User: The target is a polyketide cyclase from Devosiaceae: MFPSRTISLVIERPCAEVYAFLADPRTLAQWTEGLLHEPLIALDTWTWTTAHDGQPVVIHFTPPNQHGVLDIRLDLVDLIERHYRVRVFTNGTATELCCTVLQSAGEDDAHFASECEWLRTDLKLLKTFLEARSV
The starting binder is a nanobody: EVQLVESGGGVVQPGGSLRLSCAASGFTLSDYNLYWYRQAAGIERELIASILVSGHKIYVKSVKGRFTISRDNSENTMYLQMNSLRAEDTGLYYCATDEANKPYLNEDDHWGQGTLVTVSS

Modelled complex:
């Protein structure tokens, strides 16, 4: 059993709008400053690549679905996998977003804690970005 | 009483520099992720810089390379060094804190009142 962390927030926009934004792989770089700083390059529709600290990263996006599933899996060169298990669903007129991550095999506790705080910051950026948009 | 108080705002020419300070009282910054937000007229606040409890720093693209966030736990204060200022950096700058490991992100725990930065010739 590996340690897990679940982080959730409310985004004050309709769920269909939030889902459509997050389902587009090209939007990841617009709001994630802690994770990706390099251009995303498509390998196929739902498999993309970029660089992180000069190392290649393969990003697997979830294809569009009717279940609010927006999982993202990162494969790193040193075989560390990060899997963001993301769900969105309607909460009144707003959207509830939940993200769960597991500590990877061989990842130390300090690194996992730091990655979780980075994820929290990226999710704050997402909320701010989406709520500031004109509809 | 818990407070965050920003200072260091002012009027500066393009290309200039300012250093903002955010002093905390009534709580200890060391257990918190620390943030700077800015708000231009007619626009919602935007998160621009973060320093995590780990010491890791995160910046949005529009300020990366020009702004530096830091903390001094012995002074219970955080800072934003702003270099190469541009007209679009004009706005009200807020510091905020959020306790680490909190599972809900619906709002930060503490906010300052804001300090005005005006970049004009």
Where do they meet?

Expert: The complexes are modeled, so every structure and outcome here is a prediction, not a measurement. The nanobody covers the target helix bearing Glu117, Trp118, Arg120 and Lys124. Its CDR3 runs along the target strand around Ser8, while CDR2 and the framework reach the target loop around Glu33. Numbering is sequential along each chain.

User: Is Tyr59Phe in the binder predicted to let it engage the target more strongly?

Expert: No, about as strongly. Either ring in CDR2 only grazes target Glu33, so the hydroxyl seems dispensable. The start remains the parent sequence, the best so far, on which the next design is built.

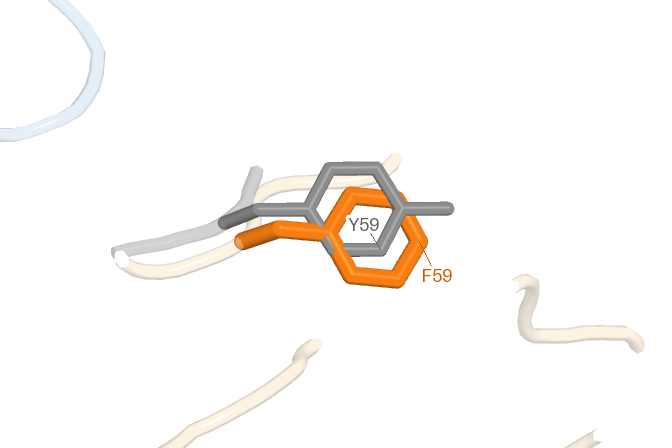
Tyr59Phe is shown with the old side chain gray and the new one orange; target residues, blue in other close-ups, are too distant to appear. Only one of the repeated predictions is pictured each time, with dashes for its possible hydrogen bonds; the text goes by what most predictions agree on, which may be fewer bonds.

User: Does Asn101Trp/Asn106Tyr make the modeled association less stable?

Expert: Yes, far less stable. In the parent's CDR3, Asn101 hydrogen-bonds to target Arg5 and Glu117, and binder Asn106 to the backbone of target Val10. The large rings may not fit, but this design cannot be placed reliably, leaving the cause uncertain.

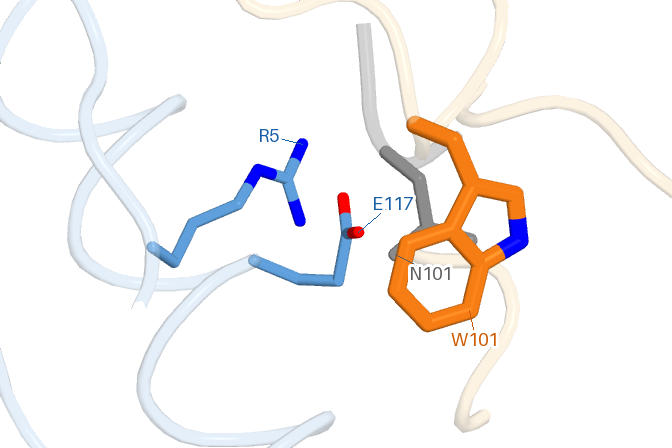
Asn101Trp is shown with target Arg5 and Glu117.

User: Would you keep Ser50Ile/Asn101Arg or drop it?

Expert: Either way; predicted binding hardly shifts, so the parent stays. Binder Ser50 skims target Thr121, whereas isoleucine rests against target Leu125. Binder Arg101 retains links to target Arg5 and Glu117 through backbone hydrogen bonds. However, binder Leu52 leaves target Trp118, perhaps offsetting the added packing.

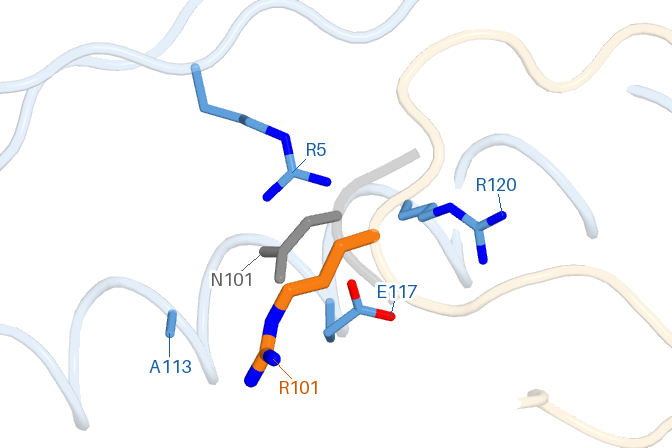
Asn101Arg is shown with target Arg5, Ala113, Glu117 and Arg120.

User: Will Pro103Val/Asp108Gly strengthen predicted engagement?

Expert: No, it stays about the same, and neither substitution is kept. Valine preserves the backbone hydrogen bond with target Ser8 and adds packing against target Arg5. Glycine gives up a salt bridge to target Lys124, which is apparently either dispensable or compensated.

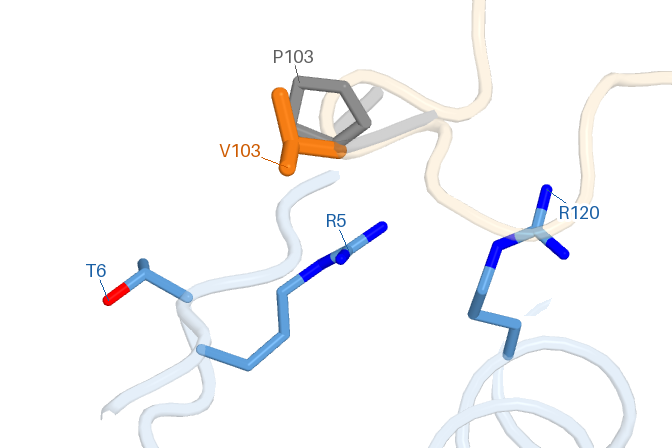
Pro103Val is shown with target Arg5, Thr6 and Arg120.

User: Is Asn101Tyr/Lys102Trp expected to destabilize the association?

Expert: Yes, it becomes less stable in the prediction. The backbone hydrogen bonds to target Glu117 and Arg120 survive, but tyrosine loses asparagine's bond to target Arg5, and binder Leu52 comes off target Trp118. Two aromatics may crowd CDR3, though neither can be blamed alone.

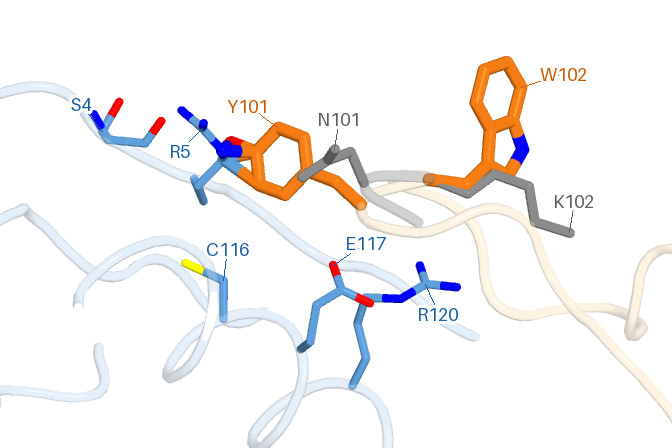
Asn101Tyr/Lys102Trp is shown with target residues including Arg5, Glu117 and Arg120.

User: Should Ser54Asp/Tyr59Phe be kept or dropped?

Expert: Keep it; predicted binding improves, and this becomes the parent sequence. In CDR2, Ser54 hardly reaches target Ser114, while aspartate hydrogen-bonds to target Ser114 and Trp118. A carboxylate suits their hydroxyl and indole NH donors. Binder Lys61 also gains a bond to the backbone of target Ala29. Since Tyr59Phe alone is neutral, aspartate probably supplies the gain.

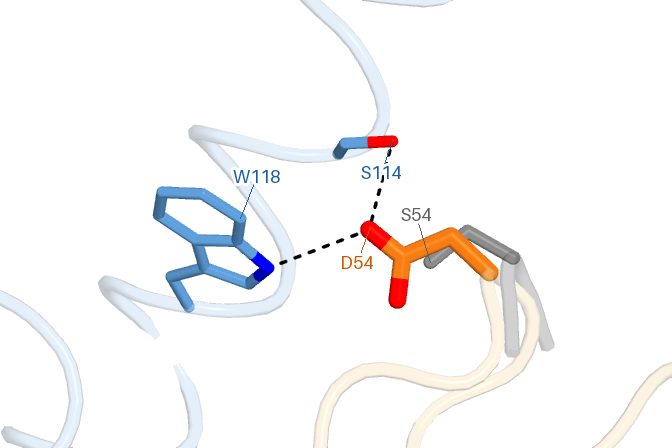
Ser54Asp is shown with target Ser114 and Trp118.

User: Will Lys102Arg/Asp108Lys let the modeled binder engage more strongly?

Expert: No, less strongly than the new parent. The binder adopts a different pose. Its residue 102 loses the backbone hydrogen bond to target Arg120, and its residue 108 trades a salt bridge with target Lys124 for one with target Glu117. The charge reversal may drive this rearrangement, but it is not tested alone.

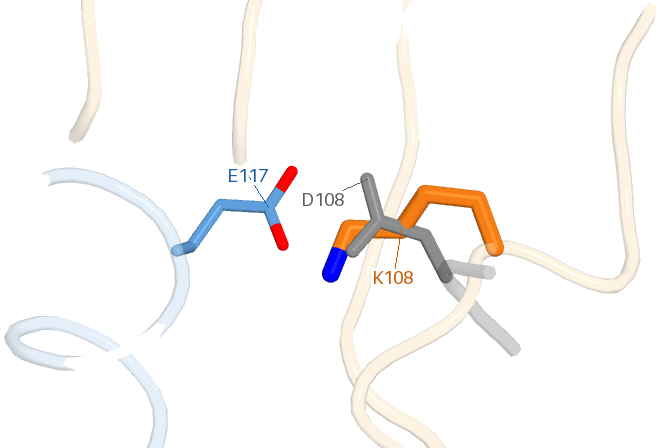
Asp108Lys is shown with target Glu117, the old binder laid onto the new pose.

User: Does Leu52Trp make the predicted complex less stable?

Expert: Yes, stability falls. Both side chains lie against target Glu117 and Trp118, and tryptophan adds a hydrogen bond to target Thr121. But binder Asp54 loses its bond to target Ser114, suggesting that the bigger side chain disturbs its CDR2 neighbor.

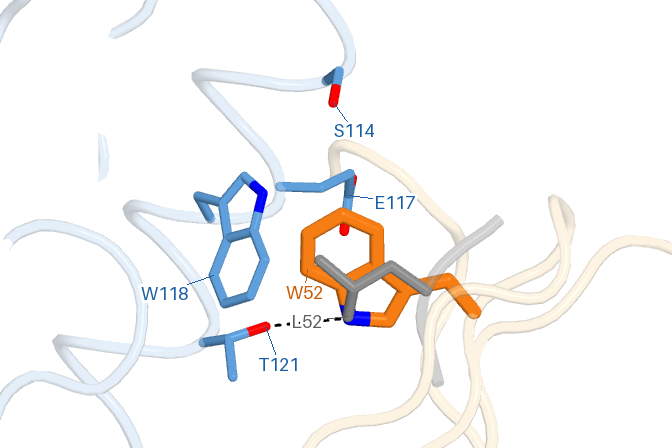
Leu52Trp is shown with target Ser114, Glu117, Trp118 and Thr121.

User: Would you keep or drop Ala100Pro?

Expert: Keep it; computed binding improves, making this the parent sequence. Alanine only brushes target Glu117, whereas proline packs against it, and binder Leu47 gains a backbone hydrogen bond to target Thr128. Proline also restricts the backbone, so it may hold CDR3 in a suitable shape.

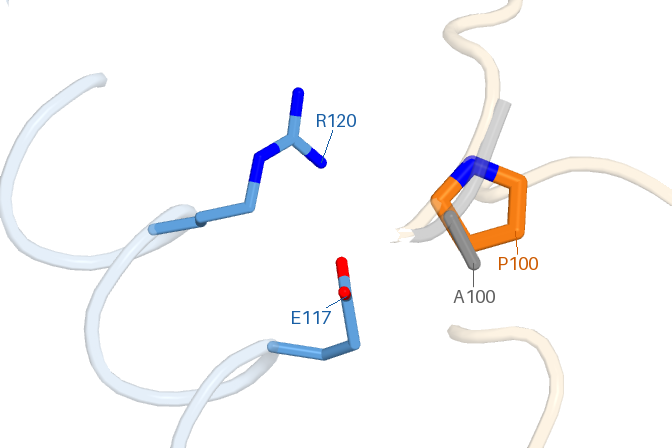
Ala100Pro is shown with target Glu117 and Arg120.

User: Is Asp54Tyr/Ile58Val expected to engage the target more strongly?

Expert: No, less strongly. Tyrosine lies against target Ala113, Ser114 and Glu117 but forfeits aspartate's hydrogen bonds. The shorter valine still meets target Glu33 and Thr121 but no longer reaches target Gly34. Either CDR2 loss could contribute.

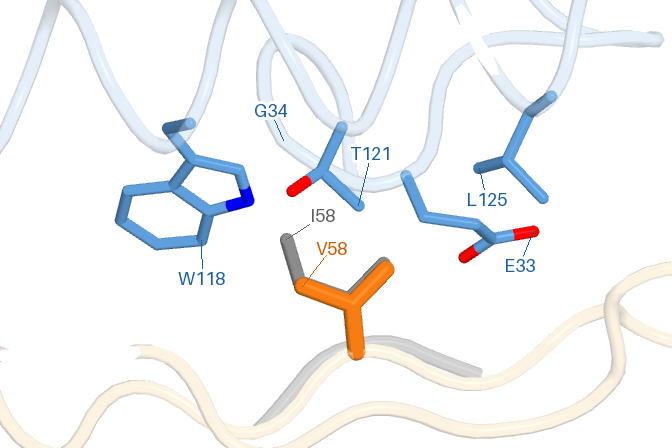
Ile58Val is shown with target Glu33, Gly34, Trp118, Thr121 and Leu125.

User: Does Pro103Thr/Asp108Pro destabilize the modeled association?

Expert: No, it is predicted to become more stable, and this design becomes the parent sequence. Threonine keeps the backbone pairing with target Ser8. Binder Pro108 lacks the old salt bridge to target Lys124, and binder Asp98 loses its bridge to target Arg120. These contacts do not explain the gain. A better CDR3 shape is possible, but neither substitution can take the credit alone.

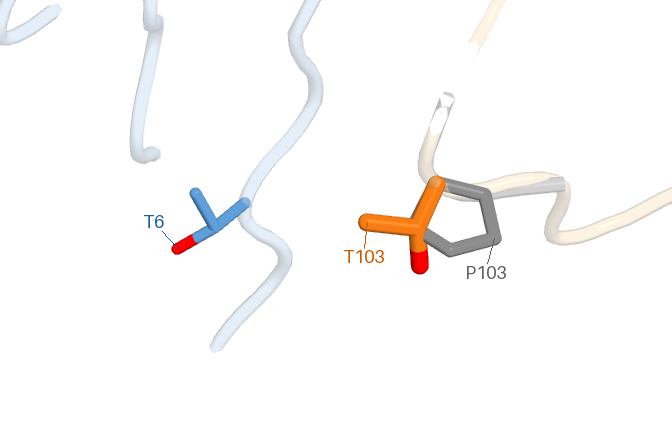
Pro103Thr is shown with target Thr6.

User: Is Phe59Tyr/Leu105Pro one to keep or drop?

Expert: Drop it; predicted binding suffers greatly. Binder Leu105 nestles against target Ile7 and Arg120 and pairs with the backbone of target Ser8. Proline, which has no backbone NH to donate, holds none of these contacts, and the binder shifts. It is the likelier cause, since exchanging tyrosine and phenylalanine at binder position 59 is neutral in the starting design.

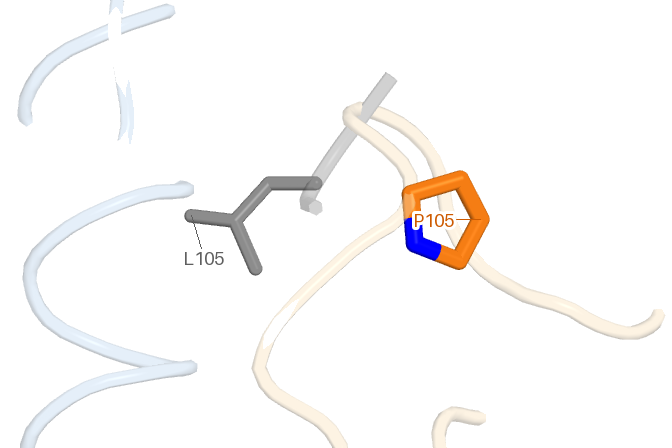
Leu105Pro is shown with the old binder laid onto the new pose and no target residue near enough to draw.

User: Will Ser50Tyr/Ile58Leu give stronger predicted engagement?

Expert: No, far weaker. Tyrosine presses against target Thr121, while leucine exchanges isoleucine's contacts with target Gly34 and Thr121 for target Trp118. Binder Leu52 loses target Trp118, and binder Asp54 loses target Ser114. Added bulk and altered branching may together spoil the fit of CDR2.

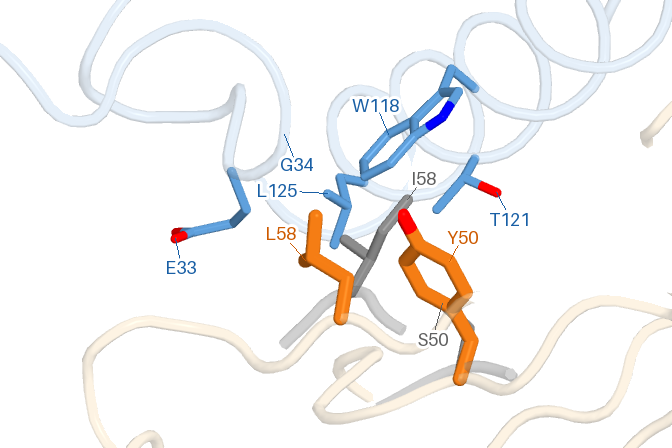
Ser50Tyr/Ile58Leu is shown with target Glu33, Gly34, Trp118, Thr121 and Leu125.

User: Does Asp54Ile/Thr103Gln lower the association's computed stability?

Expert: Yes, it becomes less stable. Glutamine preserves the backbone bond with target Ser8. Isoleucine touches target Ser114, but its side chain cannot hydrogen-bond there or to target Trp118. That loss is the more visible explanation, although the substitutions are not separated.

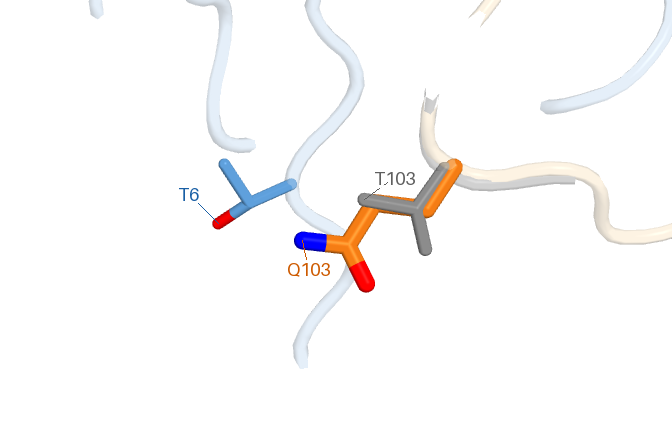
Thr103Gln is shown with target Thr6.

User: Would you keep Asn101Gly/Tyr104His or drop it?

Expert: Drop it; predicted binding is much worse. Glycine loses the backbone hydrogen bond to target Glu117, and histidine scarcely reaches target Ser8, where tyrosine packs. A more flexible loop and a smaller ring could both loosen CDR3.

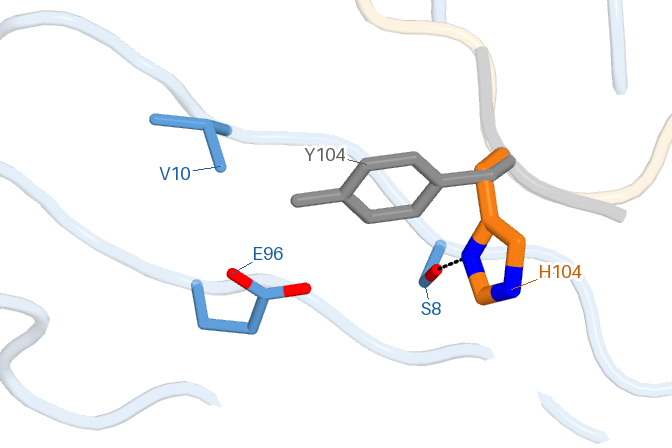
Tyr104His is shown with target Ser8, Val10 and Glu96.

User: Is Pro100Met/Lys102Leu predicted to engage more strongly?

Expert: No, far less strongly. In this parent, Pro100 only brushes target Glu117, while binder Lys102 makes a backbone hydrogen bond to target Arg120. The new design has no dependable placement, so contacts cannot explain the result. Losing proline's restraint is one possibility.

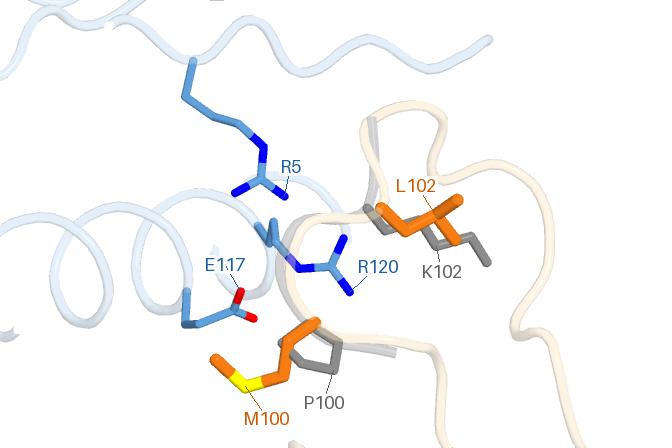
Pro100Met/Lys102Leu is shown with target Arg5, Glu117 and Arg120.

User: Does Asp54Asn/Tyr104Asp make the modeled association less stable?

Expert: Yes, much less stable. Binder Asn54 keeps the hydrogen bond to target Ser114 but not to target Trp118. Binder Asp104 puts a small charged group in place of the ring and nearly loses touch with target Ser8. Both changes may matter.

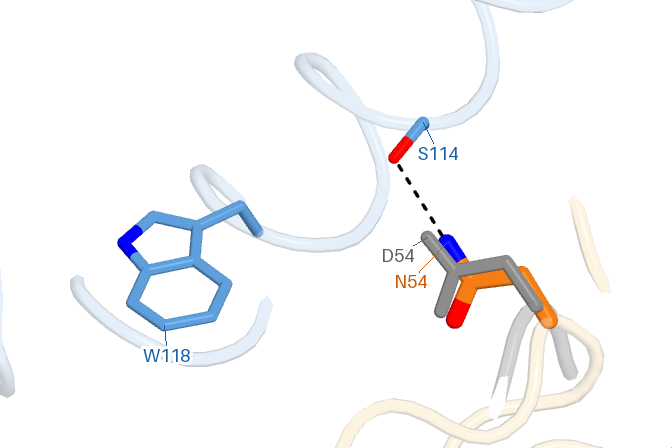
Asp54Asn is shown with target Ser114 and Trp118.

User: Which design ranks best overall?

Expert: The one carrying Ser54Asp/Tyr59Phe/Ala100Pro/Pro103Thr/Asp108Pro. It is predicted to bind far better than the start, with a confidently modeled interface. Its sequence is: EVQLVESGGGVVQPGGSLRLSCAASGFTLSDYNLYWYRQAAGIERELIASILVDGHKIFVKSVKGRFTISRDNSENTMYLQMNSLRAEDTGLYYCATDEPNKTYLNEPDHWGQGTLVTVSS

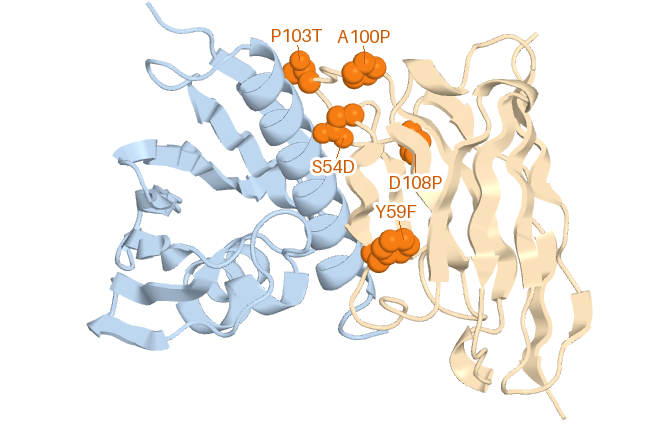
The whole final complex is shown with the target pale blue, the binder pale orange and side chains that differ from the start as orange spheres.

User: What does this target want from a binder?

Expert: In CDR2, the predictions favor aspartate at 54 to accept hydrogen bonds from target Ser114 and Trp118, with the medium-sized hydrophobic binder residues Leu52 and Ile58 packing nearby.

In CDR3, they favor proline at 100 and the Thr103/Pro108 pair. Binder residues 103 and 105 pair with the backbone of target Ser8, supported by an aromatic Tyr104, an aliphatic Leu105 and a polar Asn106 on the binder. Binder Asn101 and Lys102 add backbone bonds to the helix. Charges match where binder Asp98 meets target Lys124 and binder Lys61 and Lys64 meet target Glu33.

The predictions disfavor tryptophan at binder position 52. Paired substitutions also argue, less conclusively, against replacing the binder's Asp54 or Tyr104, reshaping its Ile58, or giving it aromatics or glycine at 101, proline at 105 or lysine at 108.